Substitutions in a minibinder against a cupin type-2 domain-containing protein

Target sequence: MFRAERPWEALDIARIDGATVRLHWTDQPYVWHTNDGVEVFAVLDGVVEMHVRIDGDVQRVRLEAGDVFRADEGDEHAAHPVGEARILVIERAGSP

Starting binder sequence: GAIINMLVLKGGTVMMAVHMRRKFVDKVLKLIEEFFKDYPKIDYKVERKRKHVVLQIWGKNAEKVMKKFEKKLKKLLKKLEKAAQ

Backbone model:
């Protein structure tokens, strides 16, 4: 099962028409950020508690293996794994 | 304008998300490259997006060094916002 040396390190799986598909490993939270576009976040293994800011309030969404989360442009969130997690992330490729 | 979030991870990795206007991204990337030349015991990884950059650093005194970088970053972004008005 995929494991990396550093939190949120990724294995590049594919690039499809301007979208990247990456497999991330992490055992630590991600920093709060605002999405530049649509991002699909699929938990393949482990549990991720997604923190989402809605109208200034933080809500927590539990994602288990098999669950899919979608963030849209302007959404603010931070993913918090419970232990180790492996997450497939599909999003617009970064800058050229 | 710009929004900067910082998170200190277990093991001393420091993660920063910087949100800015698209036209400032290249200048921020340049600042990162130049700043960390002075810190050879710090490693960094940058993920570039359209309107934000995620910077991870790790190594000797990473949290203190990232705070120094944050000060320079805020100064650059303030200057860029003024020039763009």
């Amino acid at each position: 099962m995929f494991r990396a040396e550093r939190p949120w390190e990724a294995l590049d799986i594919a690039r499809i028409d301007g979208a990247t598909v990456r497999l991330h490993w992490t055992d630590q939270p991600y920093v709060w950020h605002t999405n530049d576009g649509v991002e699909v976040f699929a938990v393949l293994d482990g549990v991720v508690e997604m923190h989402v800011r809605i109208d200034g309030d933080v809500q927590r969404v539990r994602l288990e293996a098999g669950d899919v989360f979608r963030a849209d442009e302007g959404d603010e969130h931070a993913a918090h794994p419970v232990g180790e997690a492996r997450i497939l992330v599909i999003e617009r490729a970064g800058s050229p | 304008g710009a929004i900067i979030n910082m998170l200190v991870l277990k093991g001393g990795t420091v993660m920063m998300a910087v949100h800015m206007r698209r036209k400032f991204v290249d200048k921020v990337l340049k600042l990162i490259e130049e700043f960390f030349k002075d810190y050879p015991k710090i490693d960094y990884k940058v993920e570039r997006k359209r309107k934000h950059v995620v910077l991870q650093i790790w190594g000797k005194n990473a949290e203190k060094v990232m705070k120094k970088f944050e000060k320079k970053l805020k100064k650059l972004l303030k200057k860029l916002e003024k020039a763009a008005q």

All structures and effects on binding described here came from computational prediction, not laboratory measurement.

1. Thr13→Ile replaced a residue on the binder's second strand that hydrogen-bonded to target Arg6. The predicted effect was positive, and this mutant became the parent. Ile13 packed on target Pro7, displacing binder Leu9 from it, and binder Gln56 gained a hydrogen bond to the Pro7 backbone. A nonpolar side chain against the proline ring probably helped.

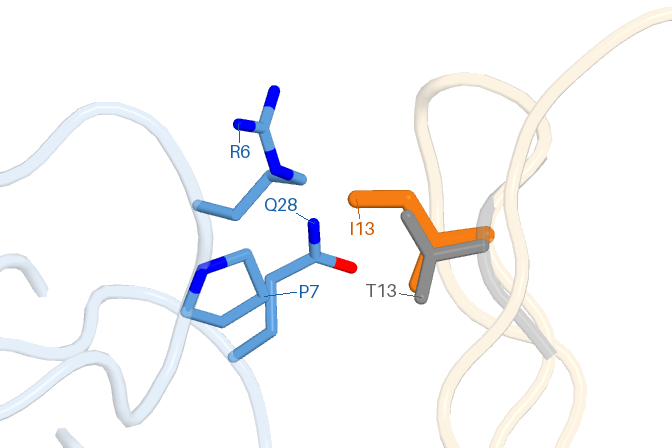
Thr13→Ile beside target Arg6, Pro7 and Gln28, with the old side chain gray, the new one orange and target residues blue. In every panel, a dashed line is a polar contact in that particular model; some don't hold up in repeat predictions, and the text doesn't count them.

2. Leu9→Gln and Ile13→Tyr changed the binder's contacts with target Gln28 and Pro29 (Leu9, first strand) and Pro7 (Ile13). Together they had a negative predicted effect. Gln9 hydrogen-bonded to the Pro29 backbone instead of packing on that residue, Tyr13 touched Arg6 and Pro7, and binder Ala17 lost target Val31. The new contacts may not have repaid the lost nonpolar packing.

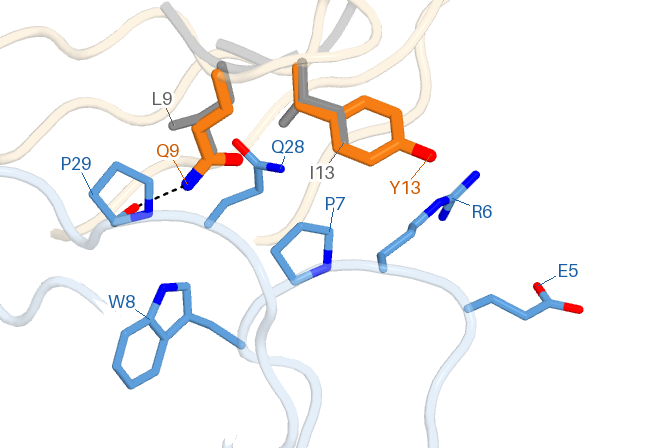
Leu9→Gln and Ile13→Tyr near target Arg6, Pro7, Gln28 and Pro29.

3. Leu9→Met was paired with His19→Tyr, at a second-strand position that touched target His33 and Thr34 and hydrogen-bonded to the latter's backbone. The predicted effect was negative. Tyr19 kept those contacts, but Met9 shifted from target Pro29 to Pro7, and binder Ala17 again lost Val31. Leucine's shape may have fitted better, though neither substitution was tested alone.

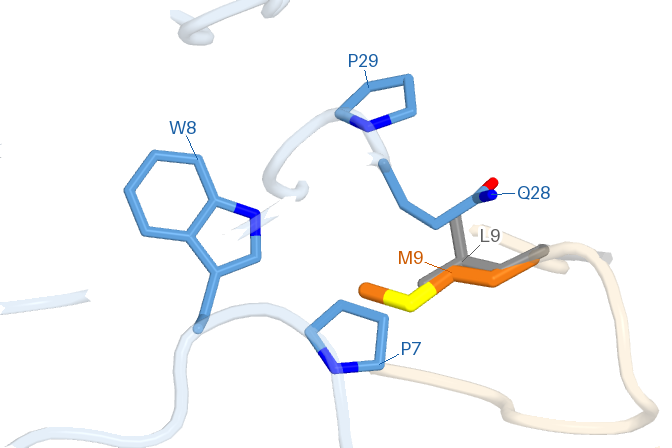
Leu9→Met near target Pro7, Gln28 and Pro29.

4. Leu9→Thr came with Arg50→Gln in a binder loop, where the arginine held target Asp36 through its backbone and lay near the like-charged target Arg92. This pair had a strongly negative predicted effect. Gln50 kept Asp36 and packed on Arg92, but Thr9 missed target Pro29, and binder Gln56 lost its bond to Pro7. The shorter residue at 9 was the likelier cause.

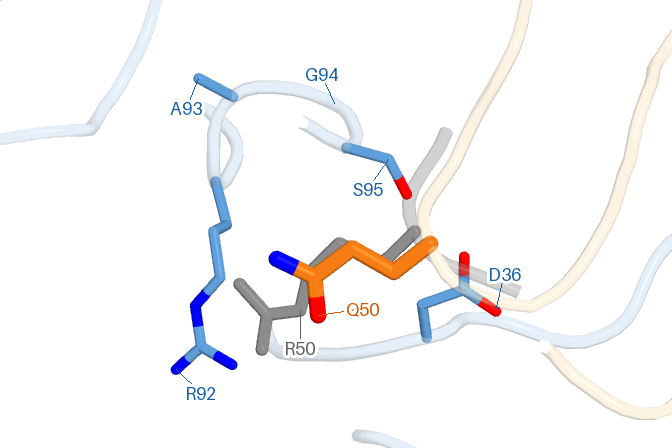
Arg50→Gln near target Asp36 and Arg92.

5. Lys10→Ala and Trp58→Asn altered binder residues at target Gln28 and Arg6, respectively. Lys10 had both packed on Gln28 and bonded to it through its backbone, while Trp58 lay against Arg6 from the fourth strand. The predicted effect was strongly negative. The model could not place the mutant reliably, perhaps because both replacements offered less surface for packing.

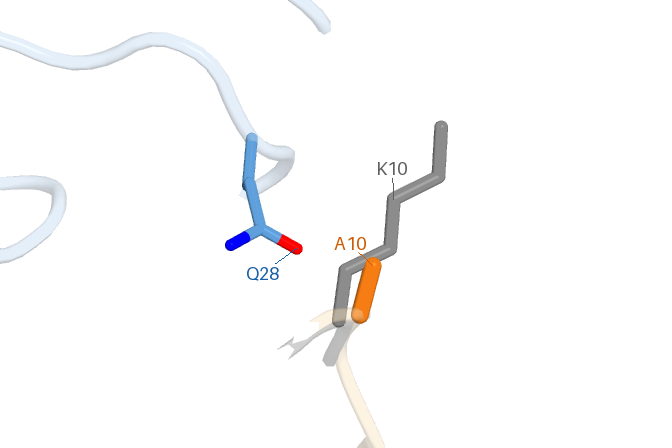
Lys10→Ala near target Gln28, with the mutant laid onto the parent's pose.

6. Glu47→Met, on the binder's third strand, and Lys51→Arg, in the following loop, changed the salt-bridge partners of target Arg22 and Glu73, respectively. The predicted effect was neutral, so the parent stayed. Arg51 kept the Glu73 bridge and added a bond to the target's Asp36 backbone, while Met47 only grazed target His24 and Tyr30. Either the Arg22 bridge mattered little here or the changes offset each other.

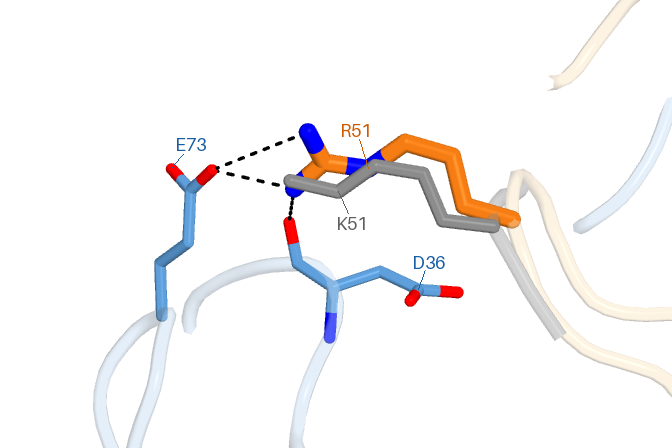
Lys51→Arg with target Asp36 and Glu73.

7. Lys10→Arg and Arg50→Met revisited the binder positions at target Gln28 and Asp36. Predicted binding was essentially unchanged, and neither was kept. Arg10 retained Gln28 and formed a salt bridge with target Asp27, while Met50 packed on Asp36 and Arg92. Adding a bridge and removing a like charge were apparently not enough.

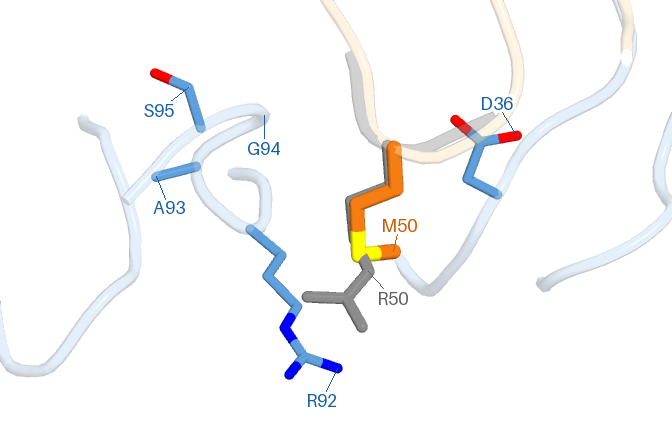
Arg50→Met near target Asp36 and Arg92.

8. Arg50→Tyr was combined with His52→Gly, which removed a fourth-strand side chain hydrogen-bonded to target Asp36. The predicted effect was positive, and both passed into the parent. Tyr50 kept the backbone bond to Asp36 and packed on target Arg92. Gly52 hardly reached Asp36, which binder His19 now touched. An aromatic ring suits an arginine neighbor and glycine may have made room, but their contributions could not be separated.

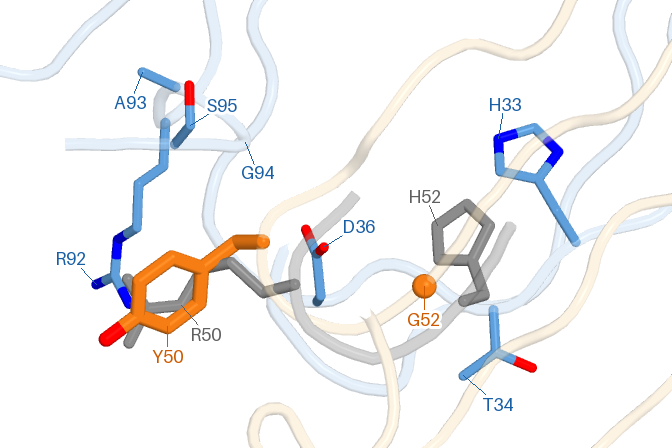
Arg50→Tyr and His52→Gly near target Thr34, Asp36 and Arg92.

9. Leu9→Ala and Ile13→Gln replaced the binder's nonpolar contacts with target Gln28, Pro29 and Pro7. The model predicted a large negative effect. The binder took a different pose, with Ala9 just brushing target Asp67 and Gln13 lacking a steady partner. The original side chains had probably helped to fix its orientation.

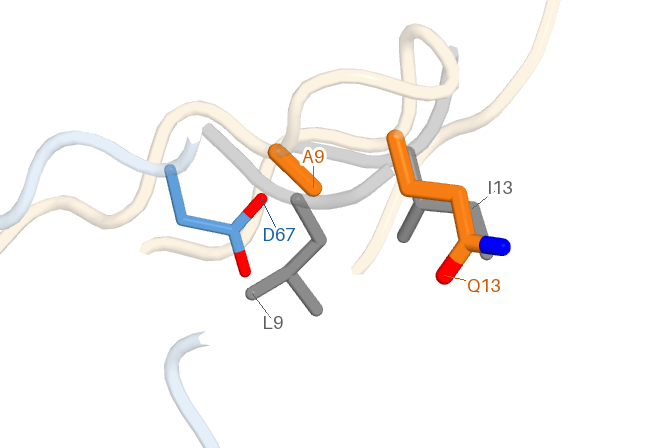
Leu9→Ala and Ile13→Gln near target Asp67, with the parent laid onto the mutant's pose.

10. Leu9→Asn and His19→Leu changed binder residues resting on target Gln28 and Pro29, and on Thr34 and Asp36, respectively. Their predicted effect was strongly negative. No dependable pose emerged. Making a proline contact polar while removing the hydrogen bond to Thr34 may have loosened both regions.

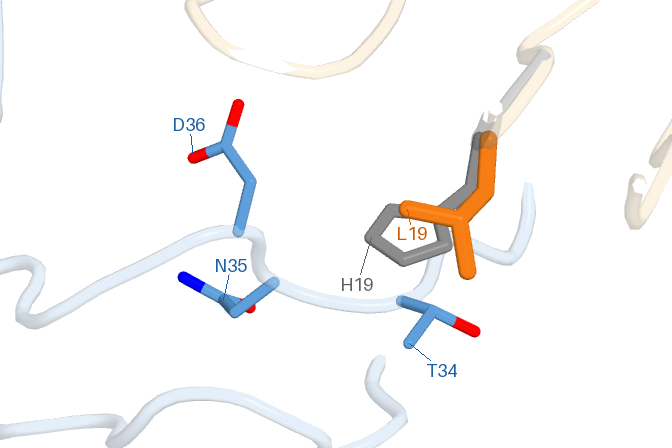
His19→Leu near target Thr34, Asn35 and Asp36, with the mutant laid onto the parent's pose.

11. His19→Val accompanied Lys49→Met, at a third-strand binder position that formed a salt bridge with target Glu91 despite lying near Arg22. A strongly negative effect was predicted. Val19 touched target Thr34 without a hydrogen bond, and Met49 made only glancing contacts. Neither side chain could supply the lost polar interactions, which probably explained the decline.

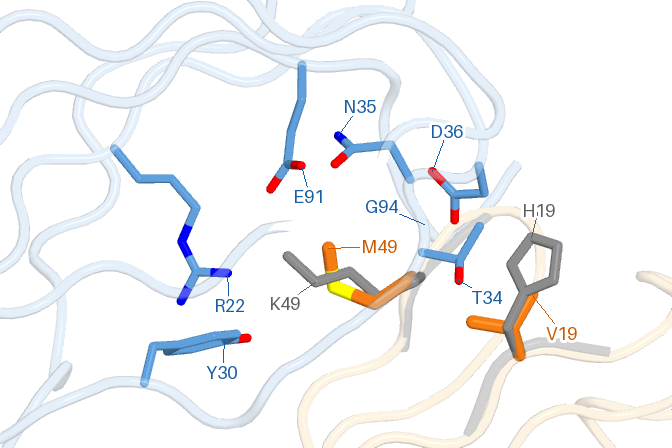
Lys49→Met and His19→Val near target Arg22, Thr34, Asp36 and Glu91.

12. Glu47→Asp shortened the binder acid that bridged to target Arg22 and, in this parent, lay close to target Glu91. It came with Lys60→Glu, at a loop position with no steady target contact. The predicted effect was positive, and this mutant became the parent. Asp47 kept the bridge without crowding Glu91, plausibly easing repulsion. Glu60 also made no steady contact, but an indirect contribution could not be excluded.

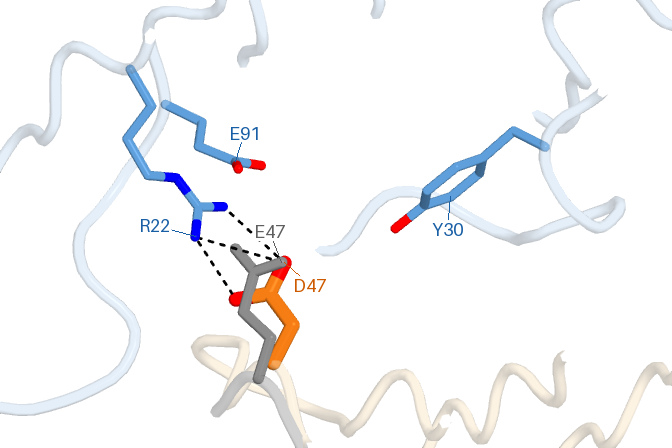
Glu47→Asp with target Arg22, Tyr30 and Glu91.

13. Ala17→His enlarged a second-strand binder residue lying on target Val31 and His33, and Lys49→Tyr replaced the partner of target Glu91. For this pair the predicted effect was strongly negative. His17 kept only His33, Tyr49 merely packed on Glu91, and binder Asp47 and Gln56 lost their bonds to Arg22 and Pro7. Added bulk and lost charge could each have contributed.

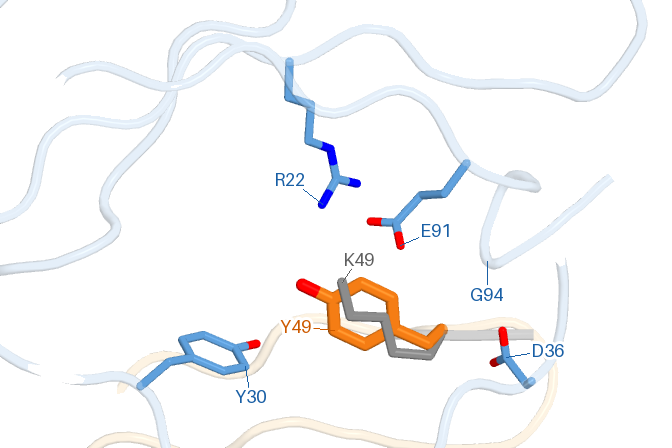
Lys49→Tyr near target Arg22, Tyr30 and Glu91.

14. Leu9→Tyr and Lys10→Met changed adjacent binder residues that both touched target Gln28. The predicted effect was large and negative. Tyr9 spread over target Pro7, Gln28 and Pro29, but binder Ile13 lost Pro7 and Met10 had no steady contact. The ring may have crowded its neighbors off the target.

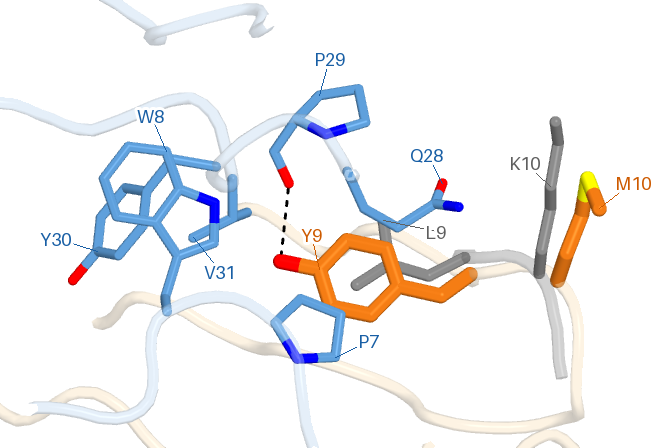
Leu9→Tyr and Lys10→Met near target Pro7, Gln28 and Pro29.

15. Met6→Pro altered a first-strand binder residue that only skimmed target Val31. It had a negative predicted effect. Pro6 skimmed Val31 too, so the contacts offered no explanation. Proline lacks a backbone NH and may have disturbed the strand.

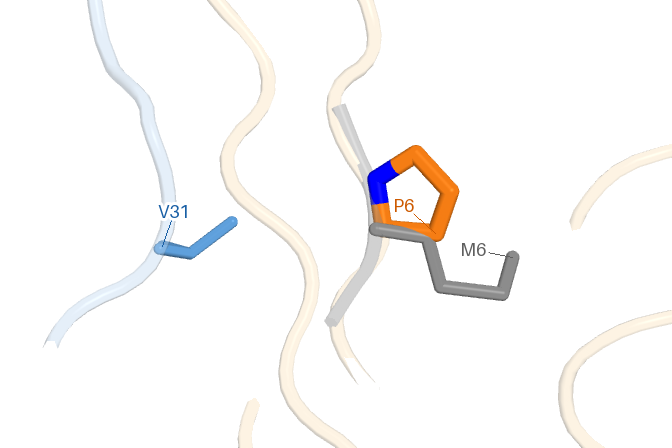
Met6→Pro near target Val31.

16. Lys10→Ala, at the contact with target Gln28, was joined by Met16→Ile, at a second-strand binder position with slight contact to target Val31. The effect was predicted to be strongly negative. As in mutant 5, which shared Ala10, no reliable pose was found. This suggested a need for a long side chain at 10, although alanine was never tried alone.

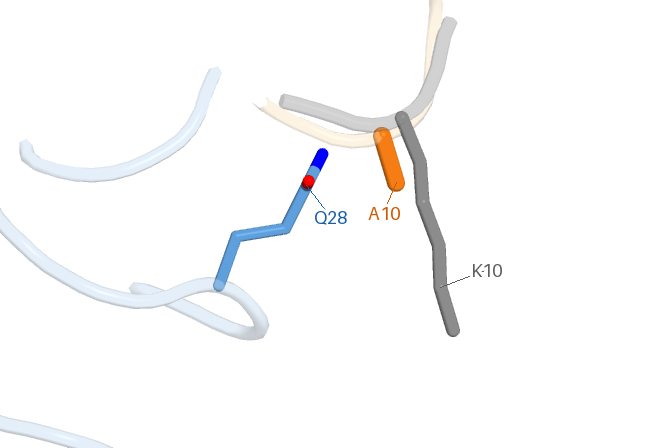
Lys10→Ala near target Gln28, with the mutant laid onto the parent's pose.

17. Leu7→Ile changed a first-strand binder residue packed on target Pro29 and Val31, and Tyr50→Asn removed the ring lying on target Arg92. The predicted effect was strongly negative. The model could not settle on a pose, leaving it unclear whether the altered branching at 7, the lost ring or both were responsible.

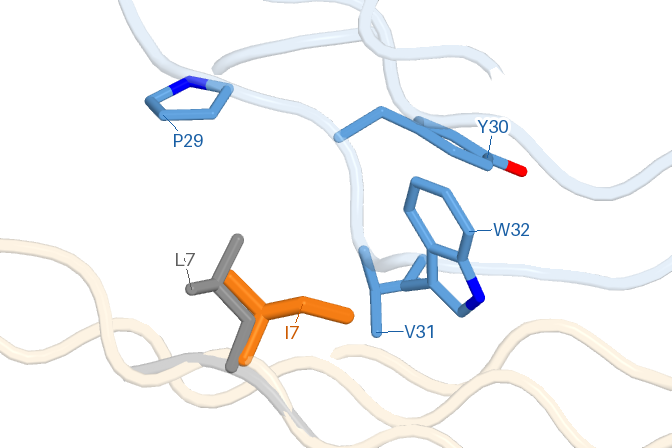
Leu7→Ile near target Pro29, Tyr30, Val31 and Trp32, with the mutant laid onto the parent's pose.

The best design was mutant 12, carrying Thr13→Ile, Glu47→Asp, Arg50→Tyr, His52→Gly and Lys60→Glu. Its predicted binding was far better than that of the start, and its interface was modelled with confidence.

Final binder sequence: GAIINMLVLKGGIVMMAVHMRRKFVDKVLKLIEEFFKDYPKIDYKVDRKYKGVVLQIWGENAEKVMKKFEKKLKKLLKKLEKAAQ

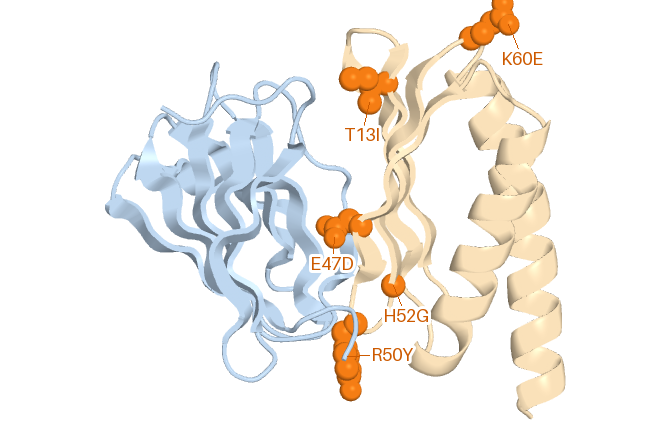
The final complex, with the target pale blue, the binder pale orange and side chains that differ from the start shown as orange spheres.

Against this target, the predictions favor nonpolar binder side chains over Pro7 and the Pro29–Val31 stretch: Leu7, Leu9, Ile13 and a small Ala17, supported by Met15 and Val54. They favor a long, basic residue at binder position 10 beside target Gln28, and hydrogen-bonding side chains at 5, 19 and 56 for the target backbone at Trp32, Thr34 and Pro7. On the charged part of the target, they favor binder Asp47 for Arg22, Lys49 for Glu91, lysine or arginine at 51 for Glu73, and Tyr50, accompanied by Gly52, for Arg92.

The predictions argue against replacing binder Leu9, shortening Lys10, removing the charge at 49, putting aliphatic residues at 19 or placing proline at 6. Only Ile13 and Pro6 were tested singly, so the other preferences are inferences from paired substitutions or from modelled contacts.